# Fitting a nanobody to a TonB-dependent receptor domain

A tyrosine sits in a loop of our target, a TonB-dependent receptor domain-containing protein from Enterobacteriaceae, with two of the starting nanobody's binding loops (CDRs) gathered around it. Every structure and binding outcome here is computed, not measured.

The target: MATEMELGWKWHSVNDNHMAEITLYQIDSKDVQGYVGVIGYQALSNMGDSRSRGIEYLWKSKLTPNHSISLGGMFNQSEFTSGEHKNKRPAYTPSYSSLISWEGLYGKEQKWSSRIAVRFNGPFYFNEQNNLEQGHYTVVDASISWHPTKQYELSIYAKNIGDALYRTYAFGNKAQLGNPREIGVQGSINF

The starting nanobody: EVQLLESGGGLVQPGGSLRLSCAASGRTLRSFAMGWFRQAPGKGREFVATIGKFGQFTYYGDSVKGRFTISRDNSKNTAYLQMNSLRAEDTAVYYCAATRTYNPRILDENKYSYWGQGTQVTVSS

Structure prediction before any mutation:
């Protein structure tokens, strides 16, 4: 059972070149389920009640005909309000997450484009005891694309350019890591 | 209660792409982890992908890893499955599912409380 309250605001500029959205929320949940156990052998367990409060935001702007920026993310304060883990932060609950991206168009007939995206990830815990933590980390992706026609796209990309080392799962002394730096080429066809 | 409706299925050639959508009504998706499952004729339901309620934690089945991408947009109350490099083996009815949890790694279909009706994806030359 969950009770949700939210207050939202949405805005667009007159020419639609700029937009913003902000949502404030509070979610009170009863009998929150969480996983316990080891990797591959997890069971749901009742963790008690919880409260989550936060802000979700999105801003998009065409700064020029050739350059656009986007900023989106969230900030939250979440905690159990009853049960064994009262006052602890729920597992896998970052305090913030933000994505800033920039896109540019270049060249004759705008046949070239680029994208840079930076994700800022706040710290989170892997367990409800709050004794196994991933600290904050930042991941940067970038790509350059060529559009010889509207049907075809060829891209060179780099994901996790800084080769940030972070965990996406951990239990005891075992962990799964986020993807390391990856550089590649990708083609696509739009029909 | 949340109600889920899939869309975006259809017929596509091998190597092609489709984007499935899972629109929610009745409640916001903000408090839900979301998953995609698929069922081929004569087979059980197979895990495809899951995404945590904050959107950062994603997990994929081995047969689709690298080809499929799960995402969500809470402002549109919708989850998505981008399917690239489709193969004949991907032909199935695709279902979206939701459950309330902070833990995003839920691979077992029996842990999901709410289900859509499914959308057919057919990969055929």
């Amino acid at each position: 059972m969950a009770t949700e309250m939210e207050l939202g605001w949405k805005w667009h500029s007159v020419n639609d070149n700029h937009m913003a959205e902000i949502t404030l929320y509070q979610i009170d949940s009863k009998d929150v389920q969480g996983y316990v156990g080891v990797i591959g052998y997890q069971a749901l367990s009742n963790m008690g009640d919880s409260r989550s409060r936060g802000i979700e935001y999105l801003w998009k702007s065409k700064l020029t005909p050739n350059h656009s920026i986007s900023l989106g993310g969230m900030f939250n304060q979440s905690e159990f309000t009853s049960g064994e883990h009262k006052n602890k932060r729920p597992a896998y609950t970052p305090s913030y997450s933000s994505l800033i991206s920039w896109e540019g168009l270049y060249g004759k007939e705008q046949k070239w484009s680029s994208r840079i995206a930076v994700r800022f990830n706040g710290p989170f815990y892997f367990n409800e005891q709050n004794n196994l933590e991933q600290g904050h980390y930042t991941v940067v992706d970038a790509s350059i694309s060529w559009h010889p026609t509207k049907q075809y796209e060829l891209s060179i990309y780099a994901k996790n350019i800084g080769d940030a080392l972070y965990r996406t799962y951990a239990f005891g002394n075992k962990a799964q890591l986020g993807n390391p730096r990856e550089i590649g080429v990708q083609g696509s066809i739009n029909f | 209660e949340v109600q889920l409706l899939e869309s975006g299925g259809g017929l596509v050639q091998p190597g092609g792409s489709l984007r499935l959508s899972c629109a929610a009504s009745g409640r916001t998706l903000r408090s839900f982890a979301m998953g995609w499952f698929r069922q081929a004729p004569g087979k059980g339901r197979e895990f495809v992908a899951t995404i945590g309620k904050f959107g950062q934690f994603t997990y994929y089945g081995d047969s689709v890893k690298g080809r499929f991408t799960i995402s969500r947009d809470n402002s549109k109350n919708t989850a998505y499955l981008q399917m690239n490099s489709l193969r004949a083996e991907d032909t199935a009815v695709y279902y979206c599912a939701a459950t309330r949890t902070y833990n995003p790694r839920i691979l077992d279909e029996n842990k999901y409380s709410y289900w859509g009706q499914g959308t057919q994806v057919t990969v055929s030359s």

That tyrosine is target Y92. Numbering runs sequentially along each chain, without an antibody scheme, and each mutation alters the working design, the best nanobody so far.

## 1. Y102R/K111I

Would you keep Y102R/K111I or drop it? Drop it; predicted binding suffers badly. In CDR3, Y102 rests against target V32 and P90 and hydrogen-bonds to target S50, while K111 touches target L44. With both replaced, the nanobody has no reliable placement, and neither mutation can be blamed alone.

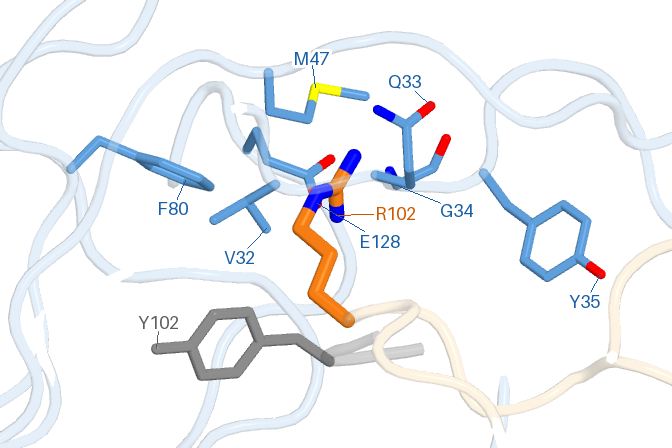
Y102R overlaid on the earlier pose, with the old side chain gray, the new one orange, and target residues including V32 and Y35 blue. Each close-up shows one of several predicted models, with close polar atoms joined by dashes; only those that persist from model to model count as bonds in the text.

## 2. R30S/R100K

Does R30S/R100K improve complementarity with the target? No, modelled binding worsens sharply. CDR1's R30 forms salt bridges with target E6 and E56, and CDR3's R100 touches target A2. The variant finds no convincing pose, plausibly because serine lacks the reach and charge to engage those glutamates.

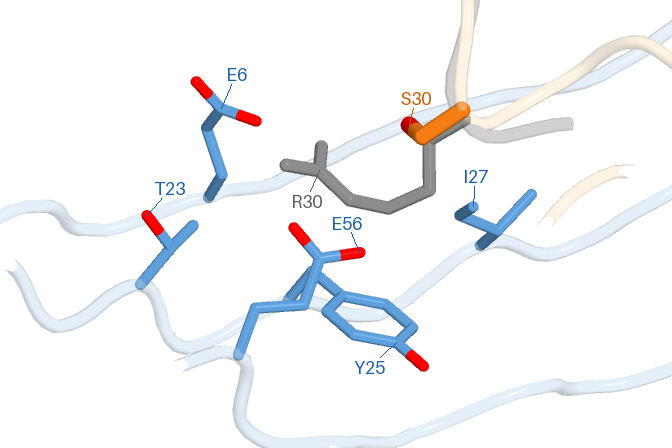
R30S overlaid on the earlier pose, near target E6, Y25, I27 and E56.

## 3. F57D/Y59D

True or false: F57D/Y59D would boost affinity. False; predicted affinity plunges. In CDR2, F57 nestles against target Y92, P94 and F124, and Y59 hydrogen-bonds to target T168's backbone. Two negative charges probably suit this largely nonpolar patch poorly, and no dependable pose emerges.

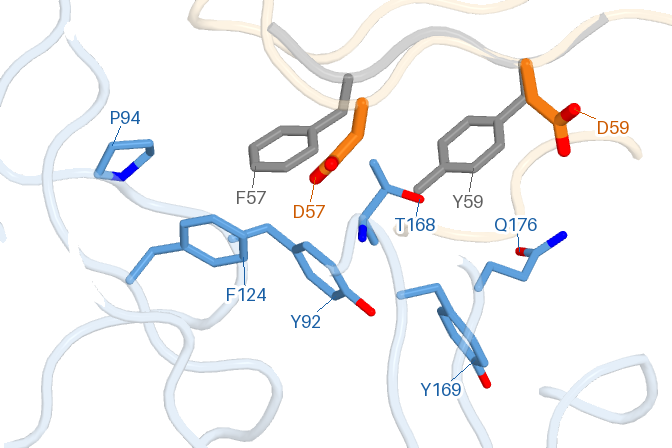
F57D/Y59D overlaid on the earlier pose, near target Y92, P94, F124 and T168.

## 4. S31L/F54R

How does S31L/F54R change affinity? It is predicted to lower it greatly. Leucine cannot reproduce the hydrogen bond from CDR1's S31 to target E4, and arginine puts a charge where CDR2's F54 meets target M74 and T93. Either could explain why the binding pose becomes uncertain.

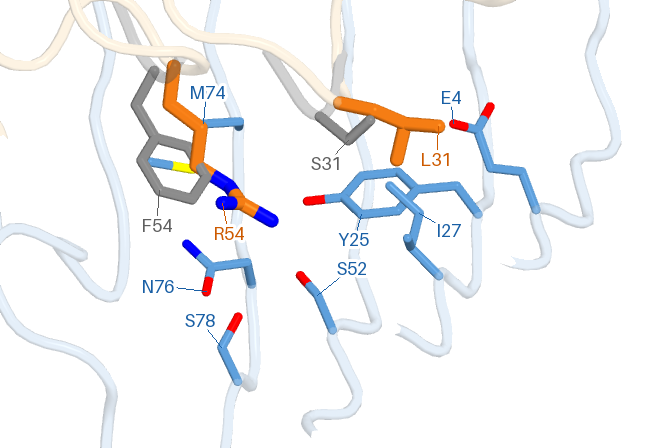
S31L/F54R overlaid on the earlier pose, near target E4, I27 and M74.

## 5. Q56N/Y102R/K111I

Would you keep Q56N/Y102R/K111I or drop it? Keep it; predicted binding improves, making this the working design. In CDR2, Q56 touches only target P94, whereas N56 also reaches target F124 and hydrogen-bonds to target Y92's backbone. Binder R102 still lies against target V32 and P90, and I111 grazes target Y35.

The nanobody shifts, pairing its T58 backbone with target T168 while giving up some CDR1 contacts. Only Q56N separates this from design 1, so the shorter amide makes the difference in this background, perhaps by favoring the new seating.

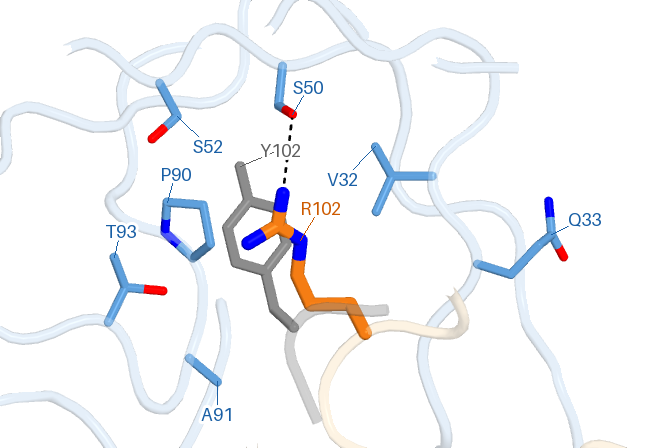
Y102R beside target V32, S50 and P90.

## 6. S31I/I106P

Does S31I/I106P improve the fit? Yes, modelled binding improves, and both mutations carry forward. Binder S31 now only brushes target E4 and I27, and isoleucine offers the latter a nonpolar partner. In CDR3, proline trades I106's contact with target Q42 for the ring of target Y169. CDR1 also regains contacts with target A2, E4 and Y25. Either mutation could drive the gain.

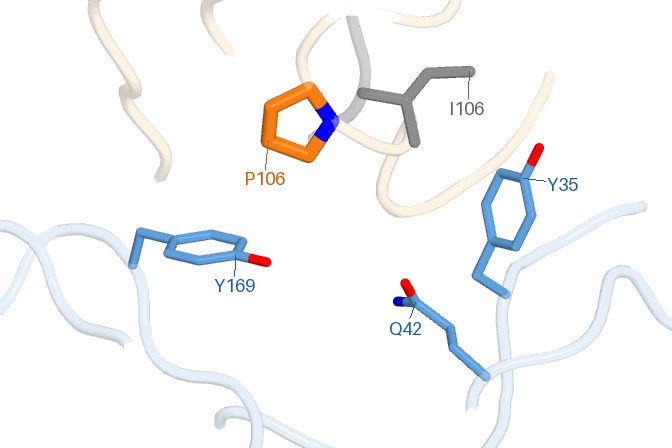
I106P beside target Y35, Q42 and Y169.

## 7. R100N/R105P

True or false: R100N/R105P would raise affinity. False; computed affinity goes down. Binder position 100 exchanges contacts with target M1 for a hydrogen bond to target S29. CDR3's R105 leans on target Y35 and Q42, but proline finds no lasting partner. Binder T58 also loses its backbone pairing, which may add to the cost.

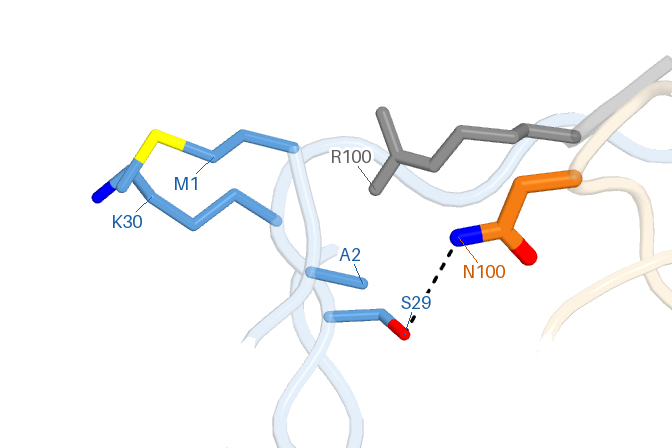
R100N beside target M1, A2 and S29.

## 8. R30N/F57Y

What does R30N/F57Y do to affinity? The prediction is a steep fall. Binder F57, against target Y92 and Y169, gains just a hydroxyl, while position 30 loses the charge behind two salt bridges. The latter looks more damaging, though there is no trustworthy pose to inspect.

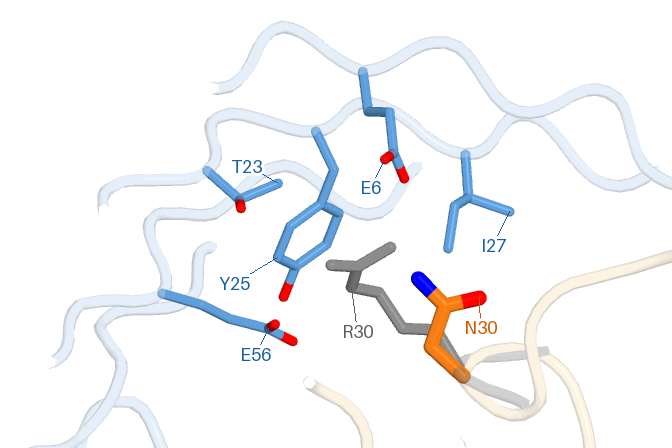
R30N overlaid on the earlier pose, near target E6, Y25 and E56.

## 9. R100N/L107Y

Keep R100N/L107Y or drop it? Keep it; predicted binding improves, and it becomes the working design. Binder N100 leaves target M1 and skims target Q33. In CDR3, L107 has no stable contact, and tyrosine only just reaches target K174.

These faint contacts explain little. The gain may come through binder R102, which sheds some contacts but pairs backbones with target Y35 and settles against target M47. R100N also appears in design 7, so its companion mutation matters.

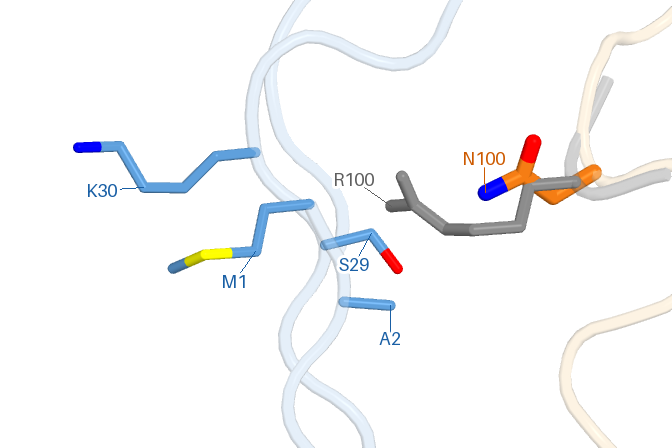
R100N with target M1, A2, S29 and K30.

## 10. R30S/F57N/P106I

Does R30S/F57N/P106I improve complementarity? No, expected binding is far weaker. Binder R30 now bridges target E4, E6 and E56, while F57 and P106 both lie against target Y169. Removing charge and ring packing together probably strips too much support, and the pose is unresolved.

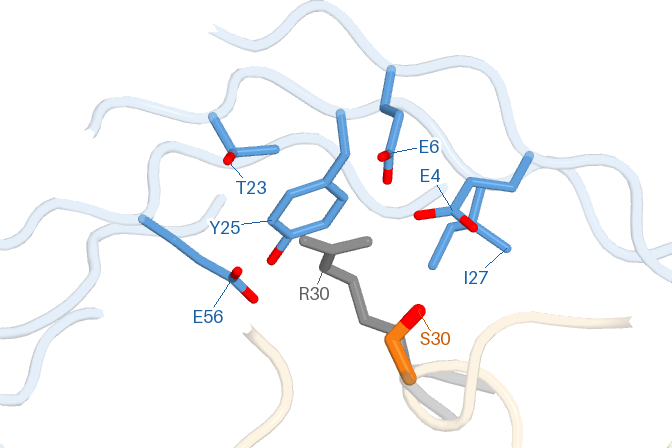
R30S overlaid on the earlier pose, near target E4, E6 and E56.

## 11. T28Y/T101Y/R102K

True or false: T28Y/T101Y/R102K would strengthen binding. False; predicted affinity drops. CDR1's T28 hydrogen-bonds to target E4, whereas tyrosine holds no contact. In CDR3, Y101 swaps target Y35 for L44, and K102 keeps the backbone pairing but lacks arginine's salt bridge to target E128 and hydrogen bond to target F126. Preserving charge may not be enough here.

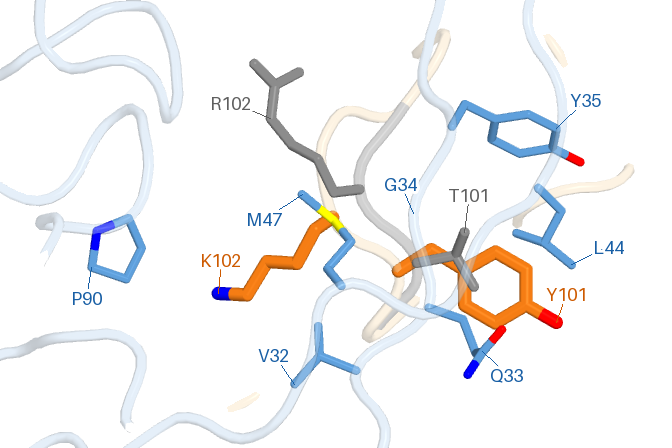
T101Y/R102K beside target Q33, Y35, L44 and M47.

## 12. F57Y/N100T

How does F57Y/N100T change affinity? Predicted affinity stays about level, so the working design stands. Binder Y57 meets target Y92 and Y169 as phenylalanine does, and T100 remains at the fringe of target Q33. This tolerance points toward R30N as the problem in design 8.

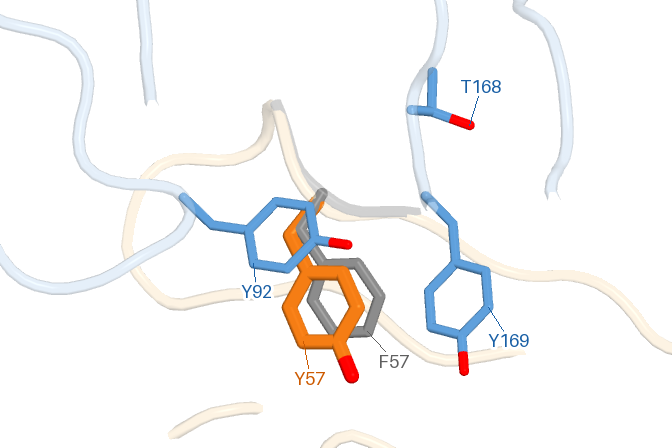
F57Y beside target Y92, T168 and Y169.

## 13. F54I/Y59I

Would you keep F54I/Y59I or drop it? Drop it; modelled binding suffers heavily. Binder I54 retains target M74, N76 and T93 but misses P94, while I59 keeps target Y169 and Q176. Nearby, binder N56 loses packing and T58 loses its backbone pairing. The aromatic rings may help seat all of CDR2.

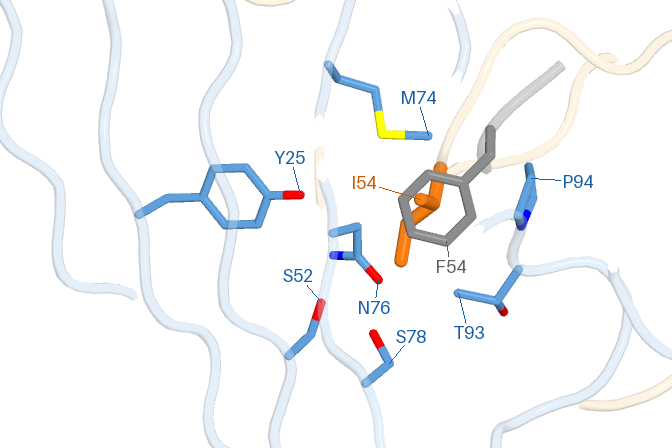
F54I beside target M74, N76, T93 and P94.

## 14. I31V/T101D

Does I31V/T101D make a better match for the target? No, predicted binding worsens. Binder V31 keeps target I27 and trades target A2 for E4, while D101 loses threonine's contact with target Y35. Binder R102 also lets go of target Y35, M47 and F126, suggesting that the neighboring aspartate unsettles CDR3, though valine may contribute.

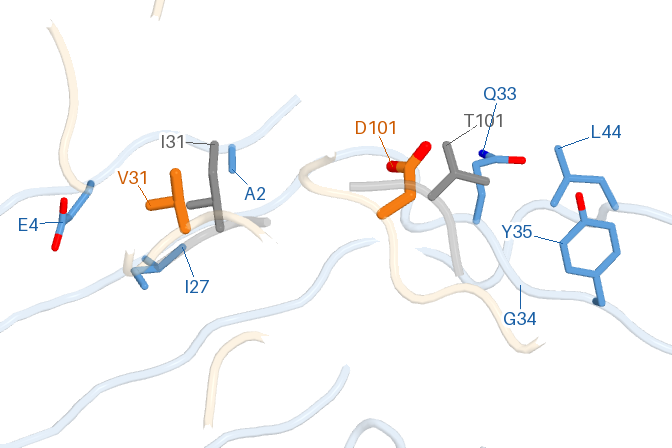
I31V/T101D beside target E4, I27, Q33 and Y35.

## 15. R30S/N56E

True or false: R30S/N56E would boost affinity. False; expected affinity falls dramatically, with no credible pose. Serine cannot make R30's three salt bridges, and glutamate brings extra length and charge where binder N56 fits against target Y92, P94 and F124.

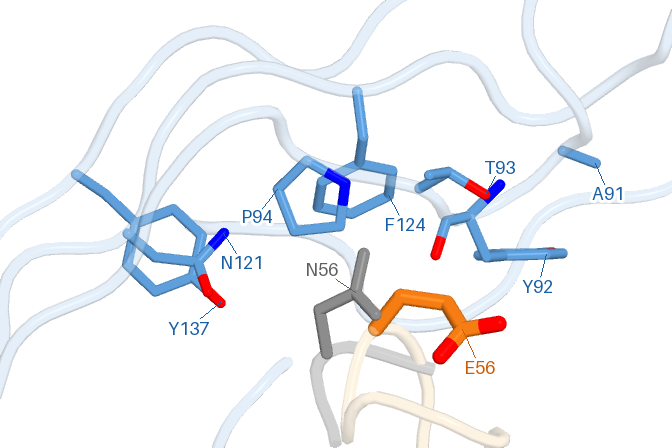
N56E overlaid on the earlier pose, near target Y92, P94 and F124.

## What this target wants

The best overall is design 9, carrying S31I/Q56N/R100N/Y102R/I106P/L107Y/K111I. Its interface is confidently modelled, and its predicted binding is far better than the starting nanobody's.

Its sequence: EVQLLESGGGLVQPGGSLRLSCAASGRTLRIFAMGWFRQAPGKGREFVATIGKFGNFTYYGDSVKGRFTISRDNSKNTAYLQMNSLRAEDTAVYYCAATNTRNPRPYDENIYSYWGQGTQVTVSS

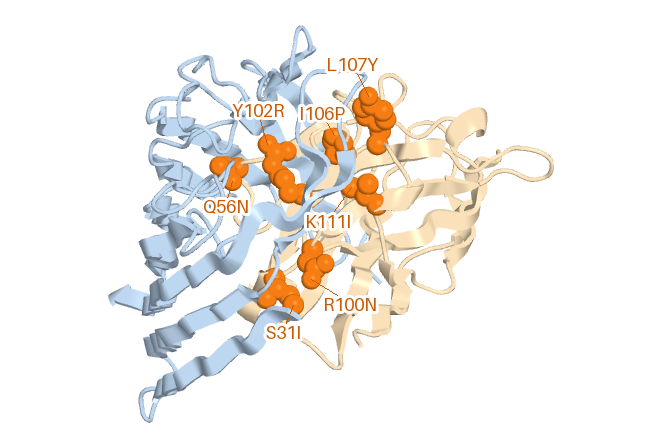
The final complex, with the target pale blue, the binder pale orange and the mutated side chains as orange spheres.

In CDR1, the predictions favor arginine at 30, facing target E4, E6 and E56. Every design replacing it fares far worse, though always alongside other mutations. Beside it, they favor a small hydrogen-bonding residue at 28 and a nonpolar one at 31.

In CDR2, they favor aromatics at 54, 57 and 59, with phenylalanine or tyrosine tolerated at 57. Asparagine at 56 bonds to target Y92's backbone, and binder T58 pairs with target T168.

In CDR3, the favored combination is threonine at 101 against target Y35, arginine at 102 reaching target E128, and proline at 106 against target Y169. Binder positions 100 and 107 make little direct contact.

The predictions argue against shortening binder R30, placing charges on CDR2's packing positions, and combinations that loosen the backbone pairing with target T168 or Y35.